Researcher: The target is an acylphosphatase from Verrucomicrobiota, or possibly one domain of it: MKKRIFFLKCLYEGDVQGVGFRYKAFQFAQTFPVKGFIKNMPDGRVQLEVEGESTDVLAFKKALDQAMTSHIQHTTVENTWRTASFASFDIAH

The starting binder is a nanobody, numbered sequentially along its chain: QVQLVESGGGLVQPGRSLRLSCAASGYTLSGVGVAWYRQAPGKQRELVASILLESLTYYADSVKGRFTISRDNGKNTVYLQMNSLKPEDTAVYYCNVPQKGYWGQGTQVTVSS

Modelled complex:
């Protein structure tokens, strides 16, 4: 029986590209049991998609947000529960 | 054969300190993300702290300012310094390599008068 896990999608706006945002997310993801990706968007935003147990996903997002707080002006957040679909956490291009 | 072995737990009074150690064999912890979790009876396991680099750490709100995670790569060991312990810190503490799913056996910490 496939277990449903927490999925979170974030779109970060602000001074978020070219400042190490994606690398910081990748580094934090190595210390949380989460999978997904982080990606620069052509419109200047950064897209995060991440899944795992809800407490782990939310702790990961909190860690990343705190580390990048001076660069983030606005974040659009969507969440749902779904079957896991990522094998790792990667920087997408 | 990867082993993570926690040690340093015990029974202490509130306000005291303990230092937990997580020693790895069969796997090099240098450059690797390591986390401490804890689990009290009847409760879900919760993330306490994690470290990748000295400047890239995470702490749960309930322990921030009281606990410090650190590593000694020369001893292939990660530490959790636990100061100002409270009864609610009572749990089995586990170290874990999140990206590999390696877990230690746990060490009991009991904070009680």
């Amino acid at each position: 029986m496939k277990k449903r896990i927490f999925f979170l999608k974030c779109l970060y706006e602000g001074d978020v590209q070219g400042v190490g945002f994606r690398y910081k997310a990748f580094q934090f993801a190595q210390t949380f049991p989460v999978k997904g990706f982080i990606k620069n968007m052509p419109d200047g935003r950064v897209q995060l998609e991440v899944e795992g147990e809800s407490t782990d996903v939310l702790a990961f997002k909190k860690a990343l947000d705190q580390a990048m707080t001076s660069h983030i002006q606005h974040t659009t957040v969507e969440n749902t529960w779904r079957t896991a679909s990522f094998a790792s956490f990667d920087i997408a291009h | 054969q990867v082993q993570l072995v926690e040690s340093g737990g015990g029974l202490v009074q509130p306000g005291r300190s303990l230092r937990l150690s997580c020693a790895a064999s069969g796997y090099t912890l240098s450059g690797v993300g390591v986390a401490w979790y804890r689990q009290a009876p009847g409760k879900q396991r919760e993330l306490v702290a994690s470290i990748l680099l000295e400047s890239l750490t995470y702490y749960a709100d309930s322990v921030k300012g009281r606990f410090t995670i650190s590593r000694d790569n020369g001893k292939n060991t990660v530490y959790l310094q636990m100061n100002s312990l409270k009864p609610e810190d009572t749990a089995v503490y586990y170290c874990n390599v999140p990206q590999k799913g390696y877990w230690g056996q746990g060490t009991q910490v009991t904070v009680s008068s």

Where do they meet?

Modeller: Mostly on the target's helices, around Q27, F28, T31, A59 and A63, and at loop residues F32 and P33. From the nanobody's CDR2, S50 hydrogen-bonds to target T31, while L52, L56 and Y58 supply packing. CDR3 contributes P98 and Q99, and the framework adds Y37, L47 and D61. All structures and binding changes here are computed predictions, not laboratory measurements.

Researcher: Each variant is compared with the parent sequence, the best design so far. What do L56->E and T57->I do in CDR2?

Modeller: Predicted affinity decreases, and the complex has no reliable pose. Binder L56 packs against target Q27 and F28, while T57 only grazes F28. A charged glutamate is probably a poor partner for that aromatic ring, though the mutations are not separated.

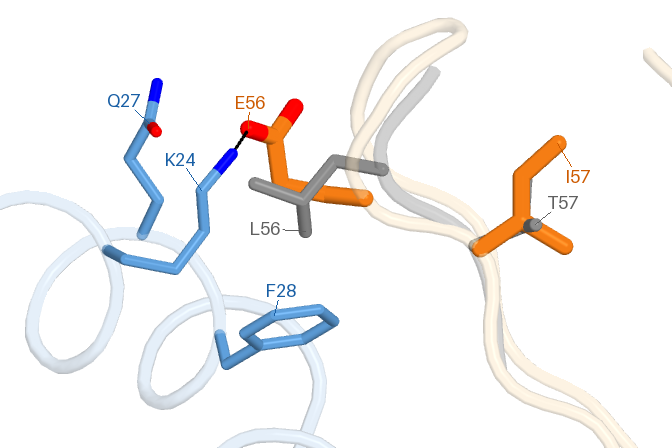
L56->E and T57->I near target K24, Q27 and F28, with old side chains gray, new ones orange and target residues blue. Only one of the repeated predictions is pictured each time, with dashes for its possible hydrogen bonds; the description keeps to bonds found in a majority of the models.

Researcher: What about G33->I in CDR1 with L53->M in CDR2?

Modeller: Predicted affinity decreases sharply, with no dependable placement. In the parent, binder G33 just brushes target Q30 and T31, and L53 brushes Q27. Little contact is at stake, so the trouble may be fitting a branched side chain where glycine has none.

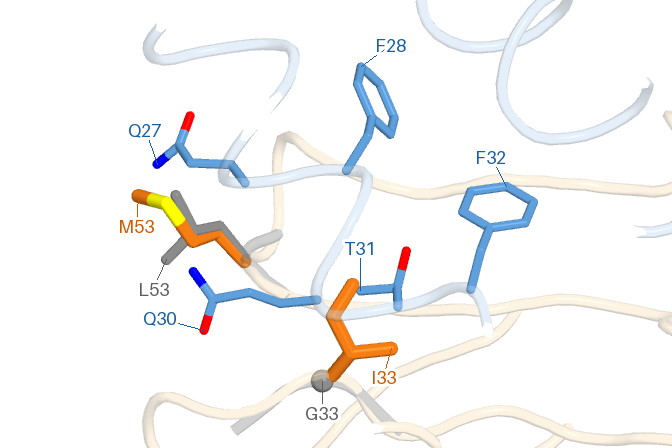
G33->I and L53->M, laid onto the parent's pose, near target Q27, Q30 and T31.

Researcher: And S50->N, L56->F and T57->I together in CDR2?

Modeller: Predicted affinity increases, and this becomes the parent sequence. Where S50 hydrogen-bonds to target T31, N50 bonds to that residue's backbone and packs against T31 and F32. The F56 ring keeps leucine's contacts with target Q27 and F28 and extends to Y23 and K24. I57 makes no lasting contact. The longer amide and the broader ring are both plausible contributors, but neither is isolated.

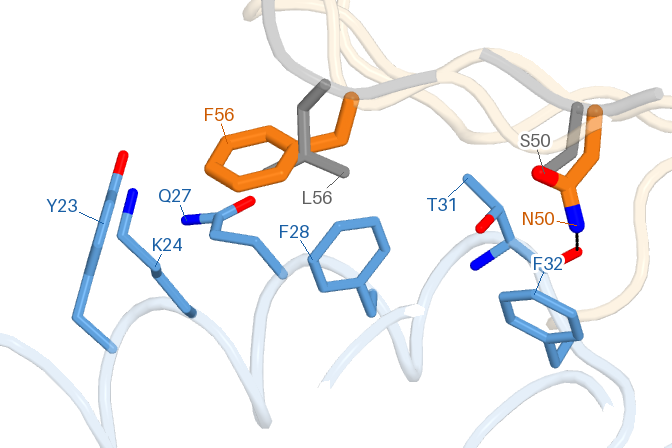
L56->F and S50->N among target Y23, K24, Q27, F28, T31 and F32.

Researcher: How do I51->N, F56->Q and Y58->T fare in the same loop?

Modeller: There is a large decrease in predicted affinity, and the pose becomes uncertain. Binder I51 hardly meets target T31, but F56 covers the patch around target F28, and Y58 lies against F32, A59, K62 and A63. Exchanging both rings for smaller polar groups probably removes much of the hydrophobic packing.

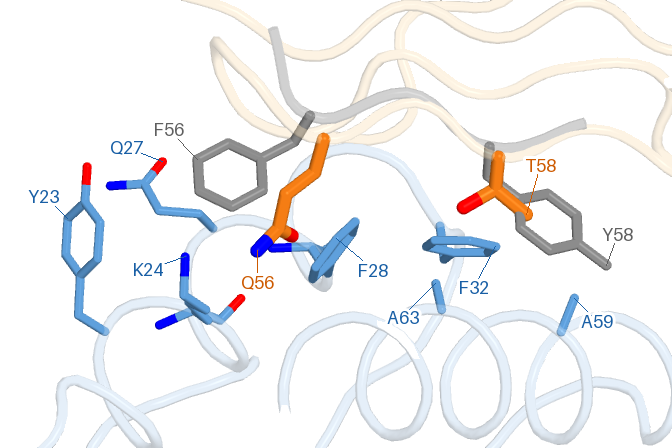
F56->Q and Y58->T, superimposed on the parent's pose, near target Q27, F28, F32, A59 and A63.

Researcher: What does N50->L do alone?

Modeller: It decreases predicted affinity steeply, leaving no trustworthy pose. Leucine is close to asparagine in size but has no amide to bond with the backbone of target T31. That suggests filling the space is not enough here.

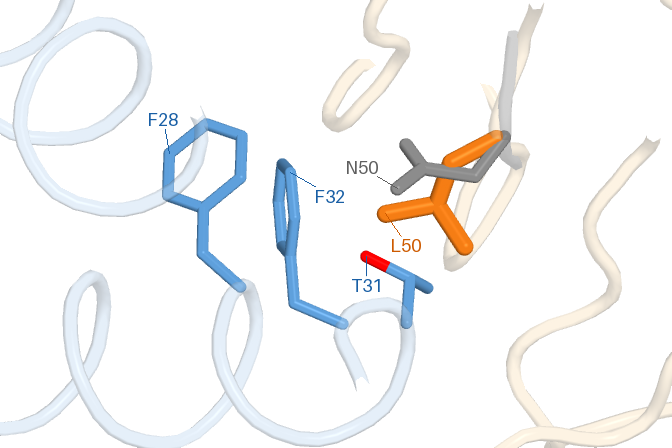
N50->L, placed on the parent's pose, beside target F28, T31 and F32.

Researcher: And A35->D, in CDR1?

Modeller: Predicted affinity decreases greatly, and the binding geometry is unresolved. Binder A35 has no consistent target contact, so lost contacts cannot explain it. A carboxylate may be costly to shield from water near the interface.

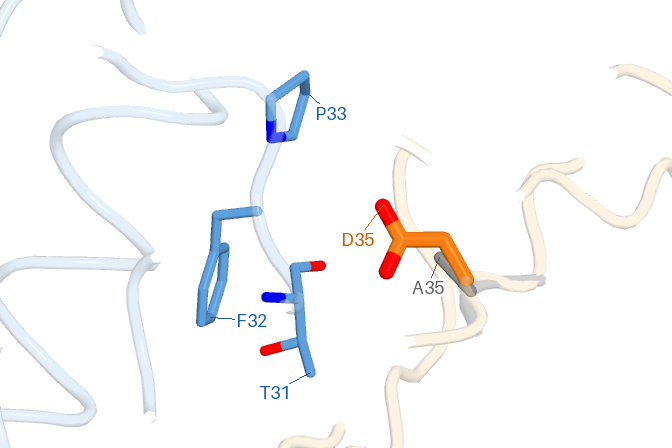
A35->D, overlaid on the parent's pose, with target T31, F32 and P33.

Researcher: What happens with N50->K?

Modeller: The decrease in predicted affinity is large, and no firm pose emerges. Lysine can donate hydrogen bonds, but it is long and charged. It probably cannot mimic the compact, neutral amide against target T31 and F32.

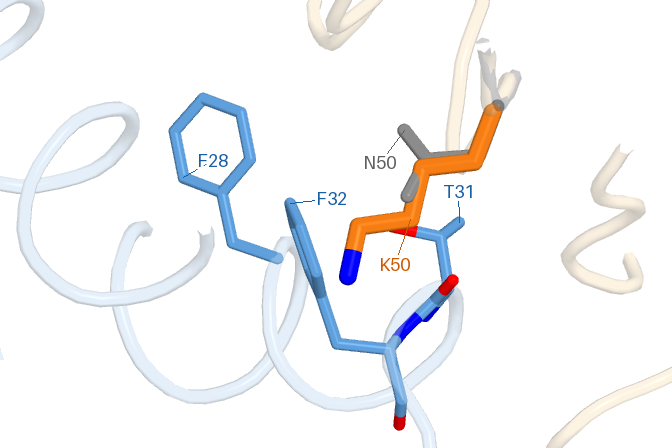
N50->K, set on the parent's pose, near target F28, T31 and F32.

Researcher: Suppose the CDR2 rings trade identities, with F56->Y and Y58->F?

Modeller: That increases predicted affinity, and both mutations pass into the parent sequence. Y56 packs against target K24, Q27 and F28, though no longer Y23. F58 keeps tyrosine's partners, target F32, A59, K62 and A63. The contacts do not account for the gain. Possibly a hydroxyl is more comfortable near the polar K24 and Q27 than on the more hydrophobic patch.

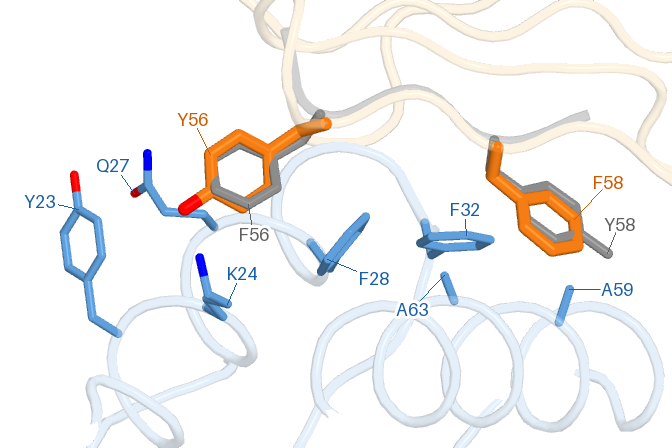
Y58->F and F56->Y with target K24, Q27, F28, F32, A59 and A63.

Researcher: What about G33->Q in CDR1 with L52->W in CDR2?

Modeller: Predicted affinity decreases markedly, without a credible pose. Binder L52 rests on target Q27, Q30 and T31, and G33 skims the latter two. Both mutations add bulk against the same stretch of helix, so crowding is a reasonable guess.

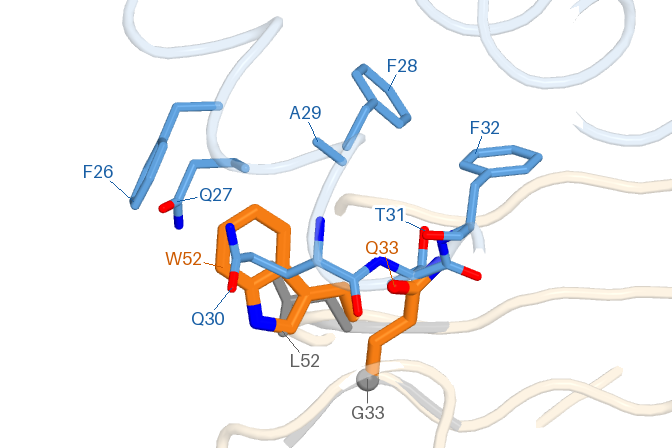
L52->W and G33->Q, laid onto the parent's pose, near target Q27, Q30 and T31.

Researcher: And G33->Q combined with N50->V and L52->S?

Modeller: This also brings a large decrease in predicted affinity and an unreliable pose. In the current parent, N50 hydrogen-bonds to both the backbone and side chain of target T31, which valine's side chain cannot do. Serine offers less packing surface than L52, and glutamine adds bulk at G33. Any of these could be responsible.

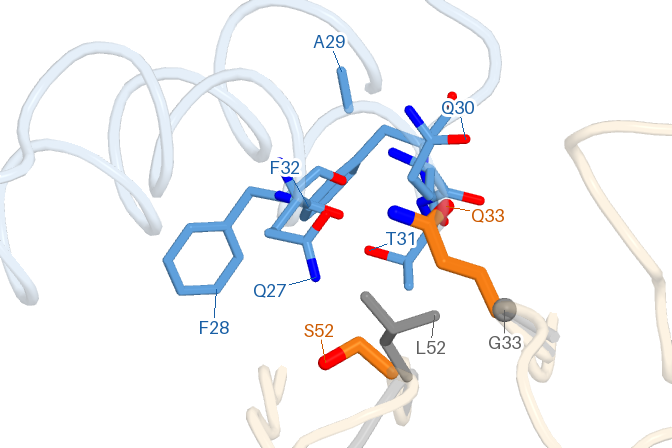
G33->Q and L52->S, superimposed on the parent's pose, near target Q27, Q30, T31 and F32.

Researcher: Over in CDR3, what does P98->Y do?

Modeller: Predicted affinity decreases substantially, and the nanobody has no well-defined placement. Its P98 nestles against target T31, F32 and P33. Proline is compact and restricts the backbone, so tyrosine may change the loop's shape as well as the fit.

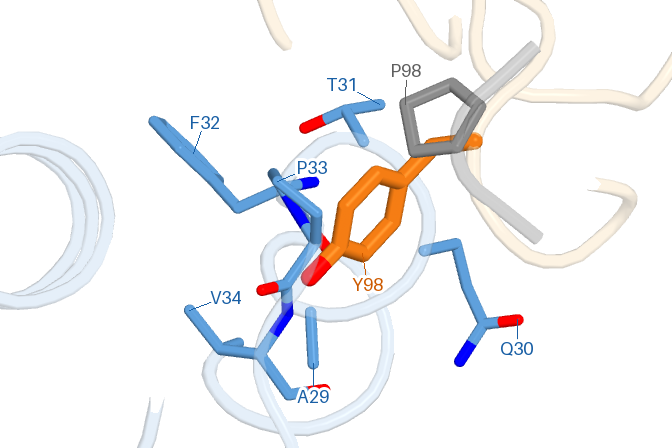
P98->Y, placed on the parent's pose, near target T31, F32 and P33.

Researcher: What if N50->S restores the original serine, alongside Q99->K in CDR3?

Modeller: The pair decreases predicted affinity by a wide margin. S50 keeps a hydrogen bond to target T31 but loses the backbone bond and the packing on T31 and F32. The parent's Q99 bonds to and packs against target Q30, whereas K99 scarcely reaches it. Both positions lose contacts, so the cost may be shared.

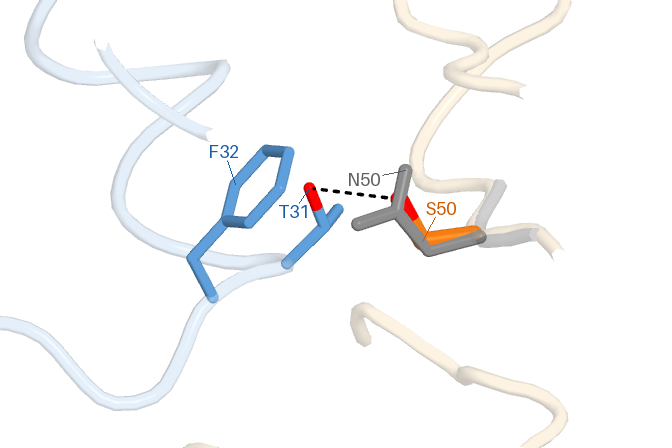
N50->S beside target T31 and F32.

Researcher: How about Y56->F with F58->A?

Modeller: Predicted affinity decreases heavily, and the pose is in doubt. Phenylalanine at binder position 56 packs well around target F28 in an earlier parent, so suspicion falls on A58. Its methyl group is unlikely to span target F32, A59, K62 and A63 as the ring does.

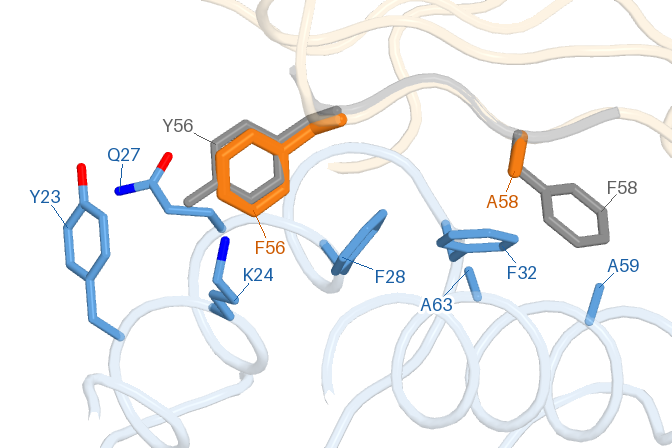
Y56->F and F58->A, with target K24, Q27, F28, F32, A59 and A63.

Researcher: And F58->M by itself?

Modeller: Again predicted affinity shows a large decrease, with no convincing pose. Methionine is hydrophobic, but flexible and narrow. The target patch formed by F32, A59, K62 and A63 appears to prefer a flat, rigid aromatic face.

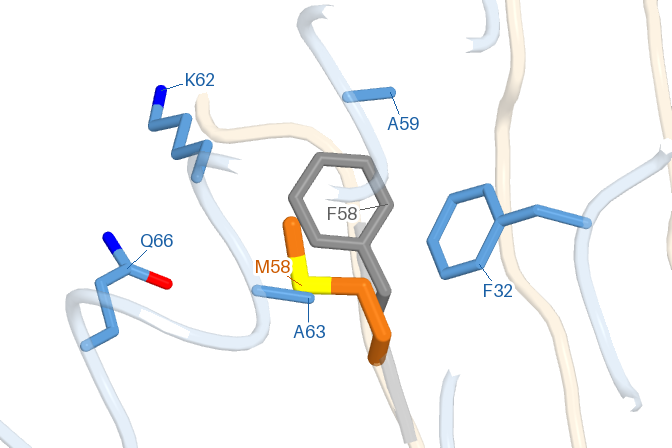
F58->M near target F32, A59, K62, A63 and Q66.

Researcher: What does L53->N do in CDR2?

Modeller: Predicted affinity increases strongly, and N53 joins the parent sequence. Leucine and asparagine both only graze target Q27, and binder L52 actually loses its packing on target T31, so the contacts do not explain the result. Asparagine may suit the loop's conformation or exposure to water better, but that is conjecture.

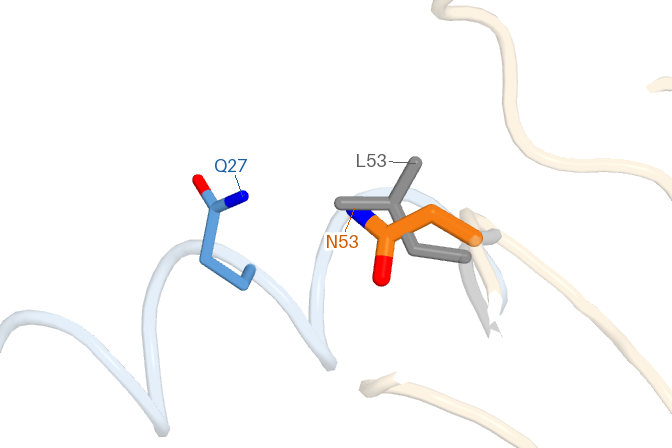
L53->N next to target Q27.

Researcher: What about N50->L and I51->H in CDR2, with P98->T in CDR3?

Modeller: A large decrease in predicted affinity follows, and no pose is assured. The mutations remove N50's hydrogen bonds to target T31 and the proline that packs on T31, F32 and P33, while I51 has only a glancing contact. N50->L is damaging alone in an earlier parent, so this says little about the other two.

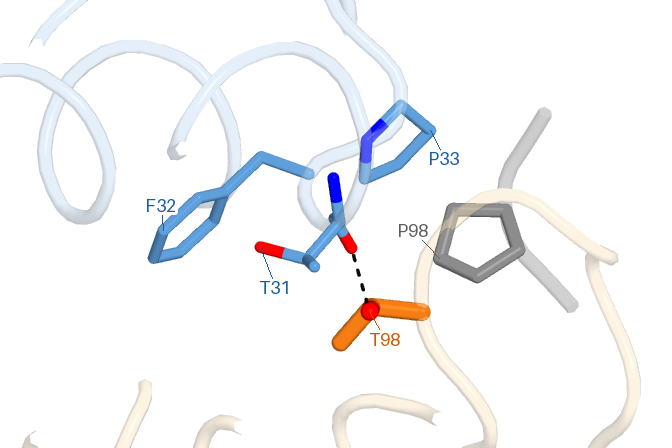
P98->T with target T31, F32 and P33.

Researcher: And N50->A?

Modeller: Predicted affinity decreases sharply. A50 makes only faint contact with target T31, losing both hydrogen bonds and the packing on T31 and F32. Alanine is too small to make crowding likely, which supports the idea that asparagine's own interactions matter.

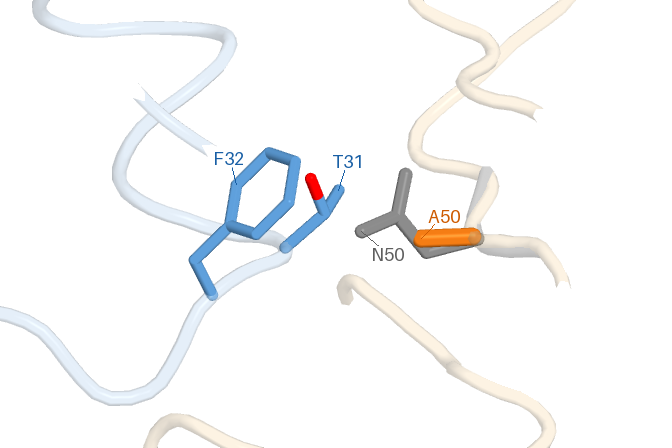
N50->A beside target T31 and F32.

Researcher: Which design is best overall?

Modeller: The one carrying S50->N, L53->N, L56->Y, T57->I and Y58->F. Its predicted affinity is far above that of the starting nanobody, and its interface is modelled with confidence: QVQLVESGGGLVQPGRSLRLSCAASGYTLSGVGVAWYRQAPGKQRELVANILNESYIFYADSVKGRFTISRDNGKNTVYLQMNSLKPEDTAVYYCNVPQKGYWGQGTQVTVSS

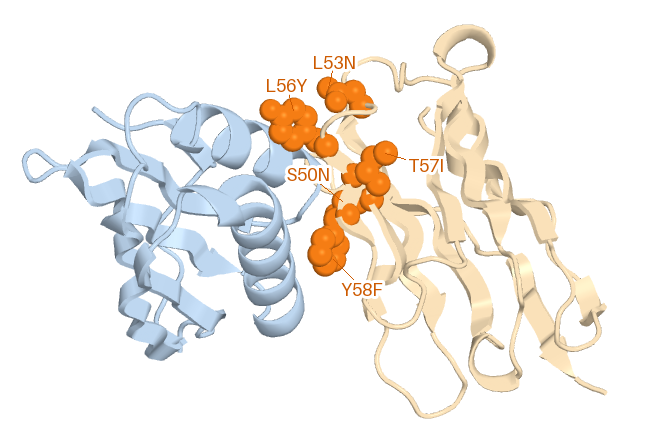
The whole final complex, with the target pale blue, the binder pale orange and side chains that differ from the start as orange spheres.

Researcher: What does this target want from a binder?

Modeller: The predictions favor a compact hydrogen-bonding group between two aromatic rings in CDR2. Binder N50 engages the backbone and side chain of target T31 and packs on F32. Y56 covers target K24, Q27 and F28, while F58 covers F32, A59, K62 and A63. Asparagine is preferred to leucine at binder position 53, for reasons that remain unclear.

Around these, binder L52 packs on target Q27 and Q30, P98 on T31, F32 and P33, and Q99 on Q30. In the framework, L47 meets target F32, Y37 hydrogen-bonds to target D56, and D61 forms a salt bridge with target K62, though none of those three is varied.

On the binder, the predictions argue against leucine, lysine or alanine at 50, a nonaromatic residue at 58, aspartate at 35 and tyrosine at 98. Adding bulk at G33, resizing L52 or putting glutamate or glutamine at 56 also looks unfavorable, but that evidence comes only from combined mutations.